Antibody Fv designs against a Sphingomonadaceae barstar family protein

A loop tryptophan was the most distinctive residue of the site on this barstar family protein from Sphingomonadaceae. The site also took in neighbouring loops and helical surfaces rich in aspartate and glutamate. All structures and binding outcomes here were predictions, with no experimental measurements behind them.

Target sequence: MRTIELDASNWRSFPDFYEALLAGLGAPDWHGRNLDALIDSMVYGGINTIERPFRIQVIGVATAGKDAVDELRNAIVALVEEGAECVISGDCASIEIGPAGKAD

Starting Fv: VH: QVQLVQSGAEVKKPGSSVKVSCKASGGTSRRLAISWVRQAPGQGLEWMGGIIIRSGTTNYAQKFQGRVTITADESTSTAYMELSSLRSEDTAVYYCARVLRLAYGNLDIWGQGTMVTVSS VL: DIQMTQSPSTLSASVGDRVTITCRASRDIGKGLAWYQQKPGKAPKLLIYLASNLQSGVPSRFSGSGSGTEFTLTISSLQPDDFATYYCQQGLSDSPLTFGGGTKVEIK

Computed backbone of the complex, before any changes:
């Protein structure tokens, strides 16, 4: 399983979260910076260079700006609703998107 | 395997209303979103509006604003489209379709269609 | 609203021909374009999503390309089963869904 590590220690606001996450996923320039677009690319695939299964490991969360951490938490809630396995604890967060089911 | 099953054909008089149902079954996701698309005989596809079933959030095409009402019952995974003040030009097949990718609006599963005929 | 202009409106082709259908968006939609096939009396069927991704179960003779405002659907070798009308569609979340006017493919 591919693991992508993101360092959140210098994130100040929610655009920093998207910049880092989308760069790590190899997202195209036209990728939206909202939760609907994240679900479309991370869960349903066919958009980013990184395809499921993968893990996102975020470190340095405790020192990140509140706005950026709030969006990370929003993404975790949305992804868990789509079947992701997610943990946020102390200075770290983890998002795991398992193998794809049957193709839609 | 998700399926969308629509209610049966309707014959209506001008000035009346029609309400078409669309039931989703077969492993539906929690983010189920339904669009309504109609097609008059010999014509193209025309989007009417849509709904996210869980939240009840709706969006309507400007052409139908004020005449169309889209609702849902989350407990039965059913969406409804009601078109009021019917005219002969509203004679069409009405489809419901699932929107899989909310950011991009891909209609990946379609209902069988419901013929609505408006005649005097 | 984003207007989708599709051409040609009708085309006639023989079995085995390469068929190309074009779609133009009134503004930049990135890769947010889908193609549908509709046979008489049937609901539309999704063929291509995100401009170039083939939907599961769709024959590989179908392909899509383009980004921004100009897009094409190509059938590499037309088959009798491909007699149908084809529609392009965009559905960006910040705008109403809109369809192209359709292209009827007639088999000679």

Heavy and light chain residues carry the prefixes H: and L:, and unprefixed residues belong to the target. Numbering is sequential along each chain rather than by an antibody scheme. Each design was made from, and compared with, the best one so far, called the parent.

In the starting model, CDR-H3 lay across W30, D36, A37, D40, Y44 and I47. H:R31 formed salt bridges with D36 and E82, and H:R54 with E81. The light chain met W30 through L:K31 and I47 through L:L50.

The first design combined H:S55->Y, H:R101->Y, L:G30->K and L:S93->R, and the modelled interface improved, making it the parent. Positions that had lacked steady contacts gained them: H:Y55 hydrogen-bonded to E81, L:K30 lay against W30, and L:R93 formed a salt bridge with D36. H:Y101 kept the arginine's bond to the G45 backbone, lost that to the D40 backbone and traded Y44 for I47. Longer side chains and added positive charge plausibly suited this acidic site, though the pose shifted and no single mutation could be credited.

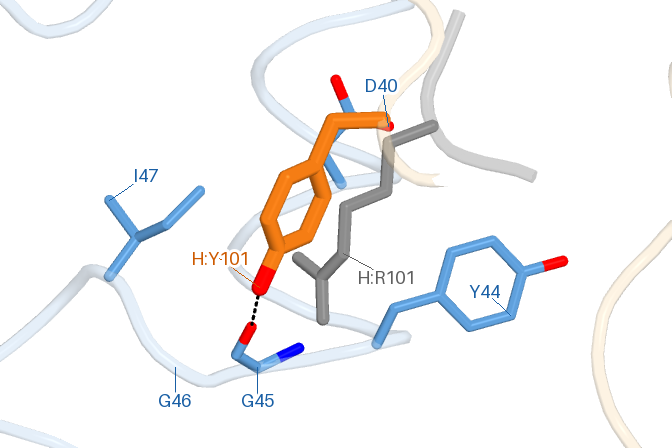
H:R101->Y near D40, Y44, G45 and I47, with the old side chain gray, the new one orange and target residues blue. Here and below, any dashes link polar atoms that lie close in one sampled model; the discussion ignores those that don't recur across predictions.

H:A103->N with L:L92->Y was predicted to boost binding, and both were carried forward. The alanine had touched D36 and A37. The asparagine kept its backbone bond to D40 and reached W30 and H31, hydrogen-bonding to H31 and the backbones of G32 and A37. An amide can both donate and accept hydrogen bonds, which may have suited these polar groups. L:Y92 added a ring against W30, where leucine had made no steady contact. The pose moved again, and H:R31 lost its salt bridge with E82.

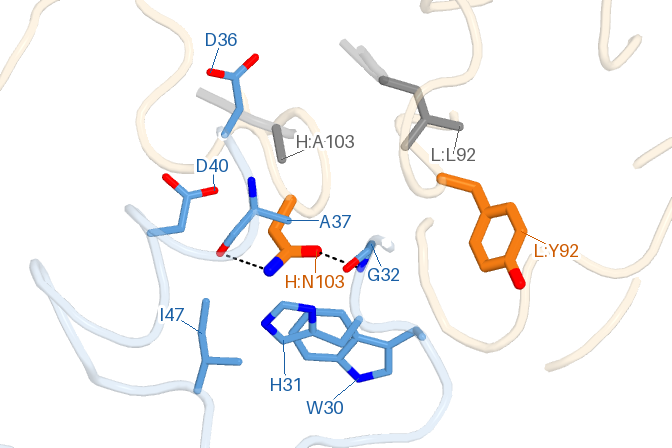
H:A103->N and L:L92->Y with W30, H31, G32, A37 and D40.

With H:R30->K alone, the modelled interface deteriorated sharply, and the parent was kept. The arginine in CDR-H1 had rested against Y44, whereas the lysine variant could not be placed reliably on the target. Since the charge was unchanged, the flat guanidinium group may have mattered, perhaps as a partner for the aromatic ring.

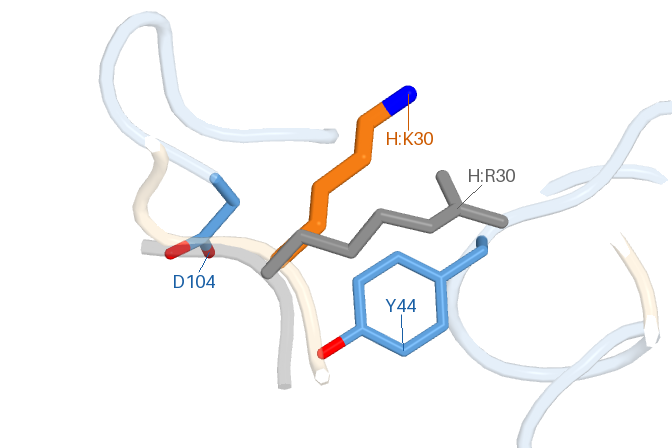
H:R30->K with the target's Y44 and D104.

The set H:Y55->L, H:Y101->K, L:K30->N and L:R93->N was predicted to diminish binding greatly and was dropped. In the parent, H:Y55 had bonded to E82, H:Y101 had met D40, G45 and I47, and the two basic light chain residues had lined the loop around D29 and W30. No dependable pose emerged for the variant, so the damage could not be traced to any one loss.

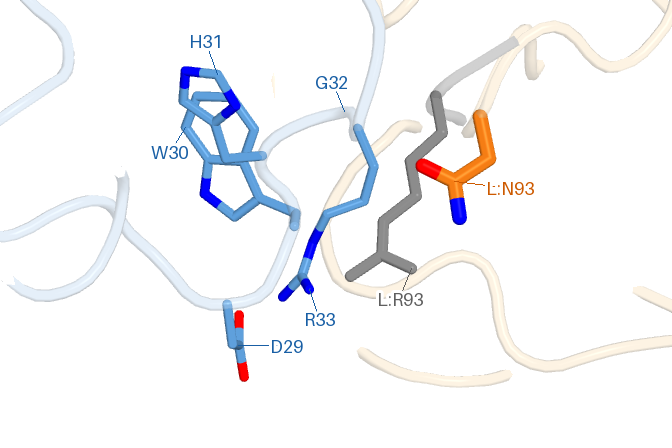
L:R93->N beside target residues D29 to R33, with the variant laid onto the earlier design's pose.

L:G32->P, tried by itself in CDR-L1, improved the modelled interface and gave the next parent. Glycine had made no steady contact, while the proline ring lay against W30. Proline often stacks well on aromatic rings and restricts the backbone, and either effect could have helped. CDR-H3 also gained contacts, with H:Y101 reaching Y44 and both H:N103 and H:Y104 reaching I47.

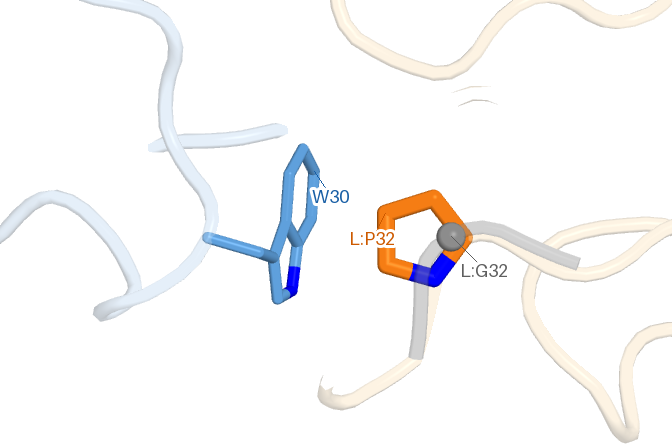
L:G32->P next to W30.

A design carrying H:Y101->F, H:L102->Y, H:Y104->G and L:D94->N was predicted to diminish binding severely and was set aside. In a shifted pose, H:F101 moved to D36 and A37 and lost the G45 bond, while H:Y102 met D40 and Y44 without the leucine's backbone bond to D40. H:G104 only grazed W30, where tyrosine had covered W30 and I47, and L:N94 lacked the aspartate's bond to N34. New polar contacts with D29 and E81 apparently could not offset these losses.

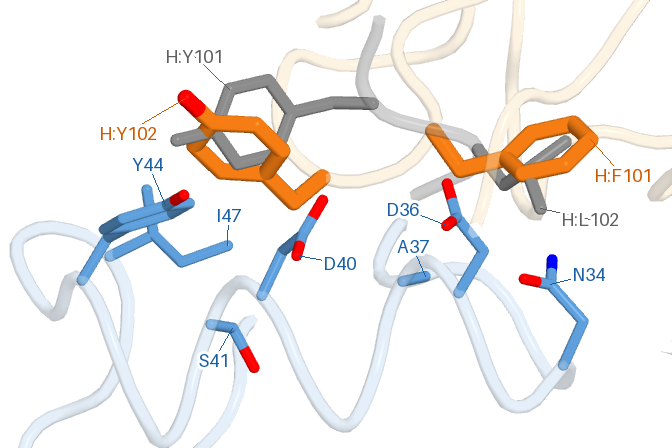
H:Y101->F and H:L102->Y near D36, A37, D40 and Y44, with the old binder laid onto the new pose.

The modelled interface deteriorated with H:N103->M, L:Y92->T and L:R93->T, so none was retained. Methionine touched the same residues as asparagine but gave up the hydrogen bonds to H31 and the G32 backbone. L:T92 no longer reached W30, and L:T93 bonded to N34 in place of the D29 backbone. Both the missing amide and the missing ring were plausible causes.

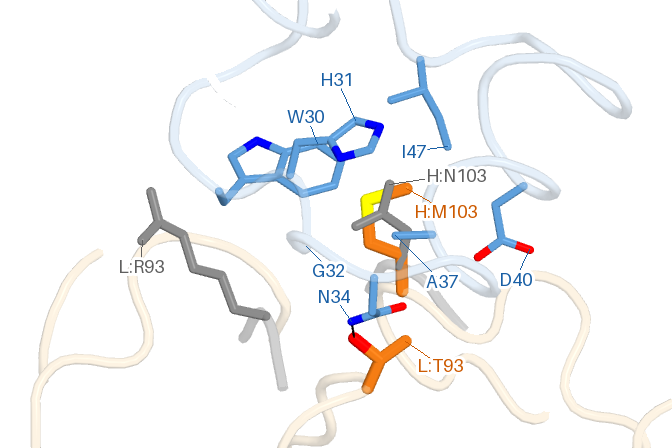
H:N103->M and L:R93->T with W30, H31, G32, N34 and D40.

Together, H:R31->N, L:K30->I, L:L50->A and L:Y92->F were predicted to diminish binding by a wide margin, leaving the parent in place. H:N31 kept a backbone bond to Y44 and gained a bond to E82, but lost the arginine's salt bridge with D40 and its contacts with D36 and I39. L:A50 lost the leucine's contact with W30. Because L:I30 and L:F92 preserved their predecessors' contacts, the other two mutations were the more obvious suspects.

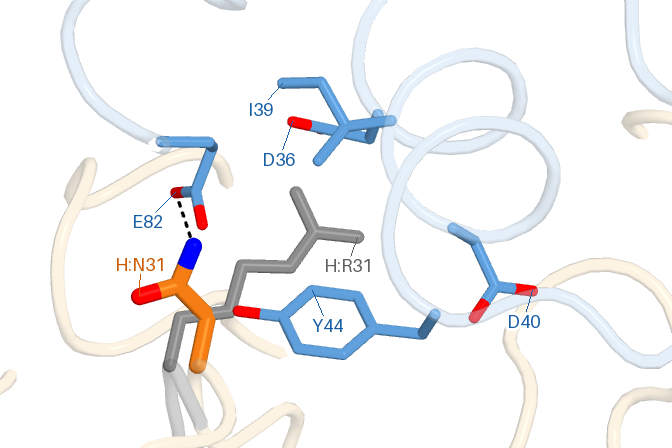
H:R31->N with D36, I39, D40, Y44 and E82.

H:Y101->R, L:Q55->H and L:S95->L left the modelled interface about level, and the parent stayed. The restored arginine formed a salt bridge with D40 and bonded to the backbones of D40 and G45, but gave up the tyrosine's contacts with Y44 and I47. Meanwhile H:R31 lost its own bridge to D40, so gains and losses may have cancelled. Neither light chain position made steady contact before or after.

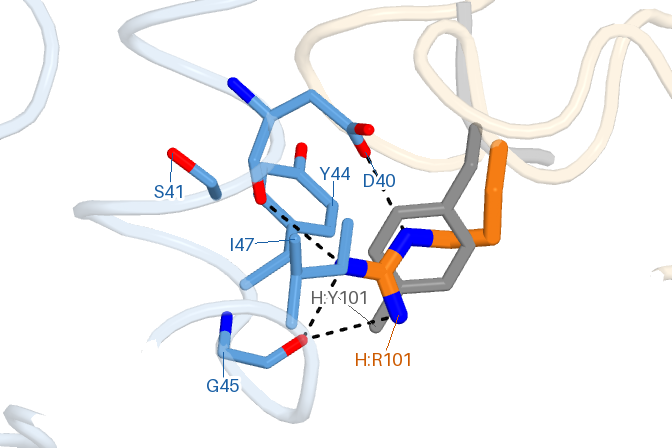
H:Y101->R with D40, Y44, G45 and I47.

Pairing H:L102->P with H:N106->Y made the modelled interface deteriorate drastically, and the pair was discarded. The leucine had touched D36 and made a backbone bond to D40, while H:N106 had no steady target contact. The variant's position on the target was too uncertain to interpret. Proline lacks a backbone NH, and a bulky tyrosine might have disturbed CDR-H3, but this design could not separate those effects.

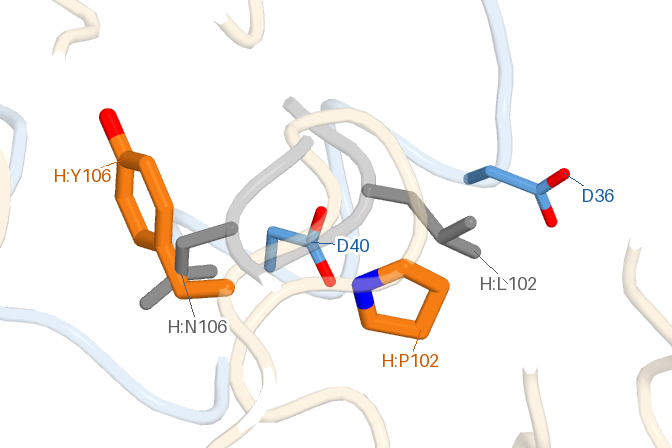
H:L102->P and H:N106->Y with D36 and D40.

On its own, L:Q55->H was predicted to diminish binding substantially and was not kept. Neither residue at this CDR-L2 position made steady contact with the target, and elsewhere L:K30 even gained a salt bridge with D29. The contacts did not explain the result, and the same mutation had been part of an earlier neutral design.

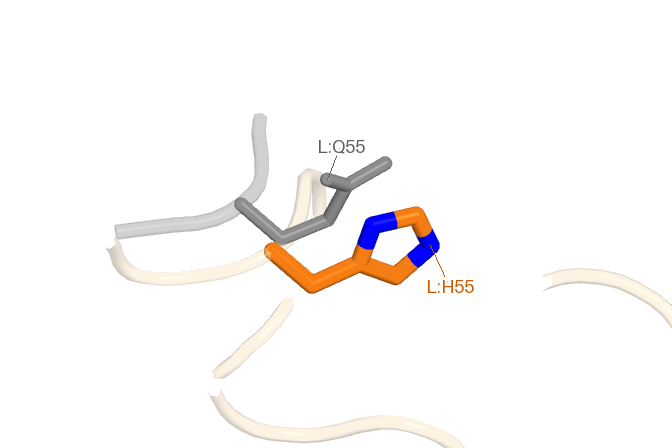
L:Q55->H, with no target residue close enough to be drawn.

Under H:I52->S, H:L100->V, H:Y101->H and L:K30->I, the modelled interface deteriorated markedly, so the parent stood. H:S52 turned a glancing contact with D36 into a hydrogen bond, H:V100 lost a faint contact with D40, and L:I30 still met D29 and W30. H:H101 bonded to D40 but lost the tyrosine's reach to Y44, G45 and I47, and H:R31 let go of D40 and Y44. The weaker hold around Y44 and G45 may have outweighed the new bonds.

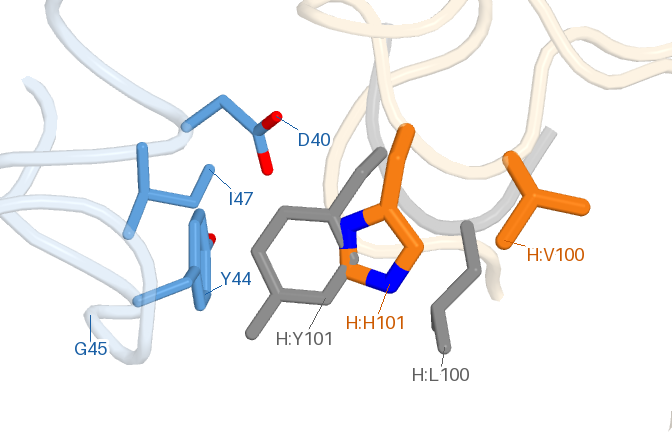
H:Y101->H and H:L100->V with D40, Y44, G45 and I47.

H:S29->E plus H:N103->L was predicted to diminish binding strongly and was rejected. Like methionine, leucine kept the close contacts at this position while losing the bonds to H31 and G32, again suggesting that filling the space was not enough. H:E29, replacing a serine with no steady contact, only brushed the target's D104. Its negative charge may also have been unfavorable near an acidic target.

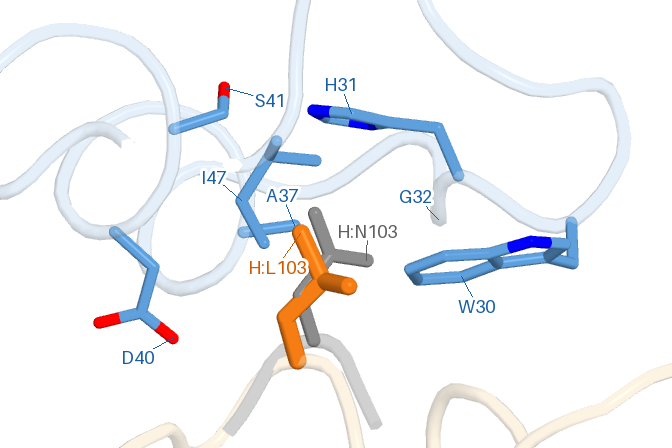
H:N103->L with W30, H31, G32, A37 and D40.

The combination of H:T28->K, H:Y101->R and H:L102->P improved the modelled interface and became the parent. H:R101 again exchanged the tyrosine's Y44 and I47 contacts for a salt bridge and a bond to the backbone of D40, while keeping the G45 bond. H:P102 lost the leucine's backbone bond but sat against D36 and D40. H:N103 gained a bond to D40, and L:Y92 one to D29. H:K28, like the threonine, made no steady contact. Proline was evidently tolerated here, so its earlier failure probably reflected H:N106->Y or the different neighbour at H:101.

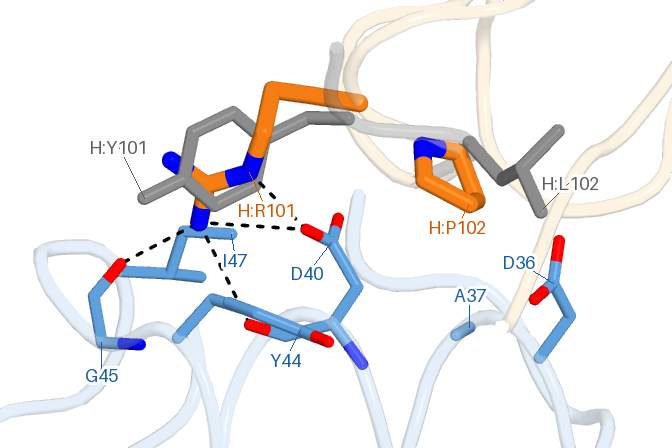
H:Y101->R and H:L102->P with D36, D40, Y44, G45 and I47.

A steep deterioration of the modelled interface followed H:I52->L, H:R54->G, H:N103->S and L:R93->N, which were not adopted. Serine still bonded to A37 and D40 but lost W30, H31, G32 and I47, suggesting that position H:103 needed length as well as polarity. L:N93 kept only a backbone bond with W30, forfeiting the arginine's salt bridge with D29 and its contact along the loop. The CDR-H2 changes looked smaller: H:L52 still met D36, and H:G54 lost a marginal contact with E81.

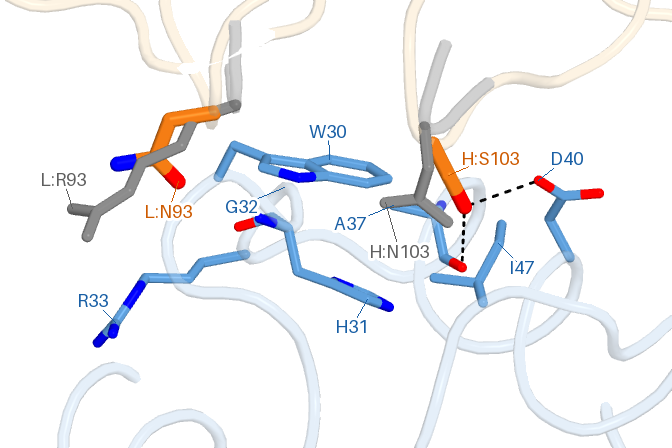
H:N103->S and L:R93->N with W30, H31, G32, R33, A37 and D40.

H:R31->Y alongside L:Y92->K was predicted to diminish binding heavily, and the parent was retained. H:Y31 met I39 and Y44 but could not replace the arginine's salt bridge with D36. L:K92 made no steady contact where tyrosine had engaged D29 and W30, and L:R93 moved from D29 to D36. This suggested that it mattered where the charge and the ring sat, since each had simply moved to the other's position.

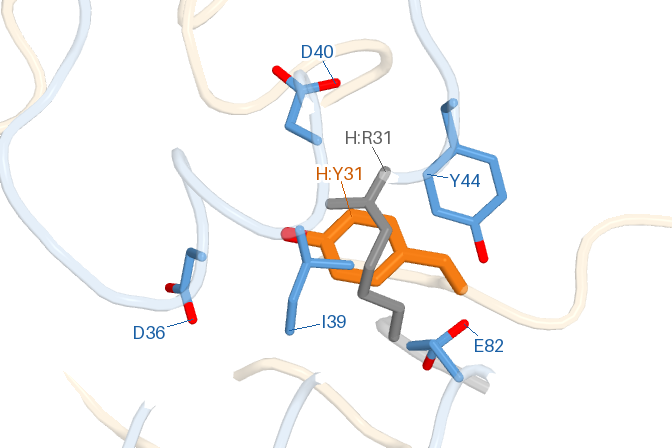
H:R31->Y with D36, I39, D40, Y44 and E82.

With H:Y55->S, H:P102->L, H:N103->Y and H:Y104->F, the modelled interface deteriorated greatly, and the design was dropped. The pose shifted, and H:Y103 lay toward N34 and D36 without the asparagine's side-chain bonds, perhaps being too large for its former place. H:F104 added A37 and D40 to its contacts and H:L102 regained its backbone bond, but H:R101 lost its salt bridge with D40. H:S55 gave up the tyrosine's light contacts around E81 and E82.

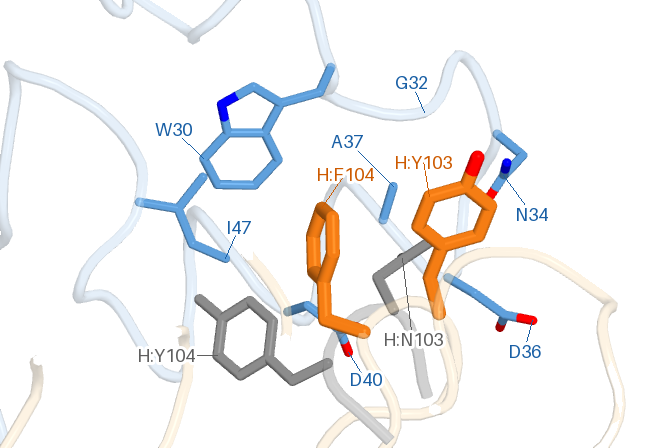
H:N103->Y and H:Y104->F near W30, N34, D36 and D40, with the old binder laid onto the new pose.

The best design overall was the parent established by H:T28->K, H:Y101->R and H:L102->P. It also carried H:S55->Y, H:A103->N, L:G30->K, L:G32->P, L:L92->Y and L:S93->R, with H:101 back at its starting arginine. Its interface was modelled with confidence, and it was predicted to bind far better than the start.

Final Fv: VH: QVQLVQSGAEVKKPGSSVKVSCKASGGKSRRLAISWVRQAPGQGLEWMGGIIIRYGTTNYAQKFQGRVTITADESTSTAYMELSSLRSEDTAVYYCARVLRPNYGNLDIWGQGTMVTVSS VL: DIQMTQSPSTLSASVGDRVTITCRASRDIKKPLAWYQQKPGKAPKLLIYLASNLQSGVPSRFSGSGSGTEFTLTISSLQPDDFATYYCQQGYRDSPLTFGGGTKVEIK

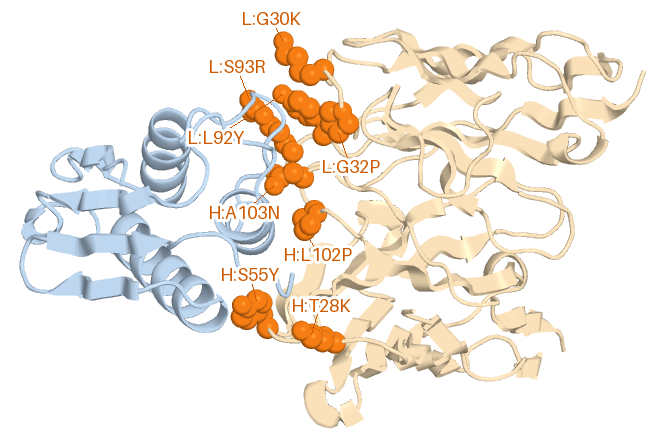
The whole final complex, with the target pale blue, the binder pale orange and side chains that differ from the start as orange spheres.

Overall, the predictions favored surrounding W30 with rings and aliphatic side chains, supplied by H:Y104, L:P32, L:L50, L:Y92 and L:K30. Of these, only the proline's benefit was shown in isolation. They favored arginines facing the acidic residues, with H:R31 at D36, H:R101 at D40 and L:R93 at D29, although tyrosine also served at H:101, where both residues bonded to the G45 backbone. At H:103 they favored asparagine, whose compact amide could bond to H31, G32, A37 and D40, with proline or leucine beside it against D36.

The predictions disfavored designs that put a hydrophobic, bulky or shorter residue in place of H:N103, stripped rings from around W30, or replaced H:R31 or L:R93, though all of these changes came with other mutations. H:R30->K and L:Q55->H were each strongly disfavored alone, so even conservative or peripheral mutations called for caution.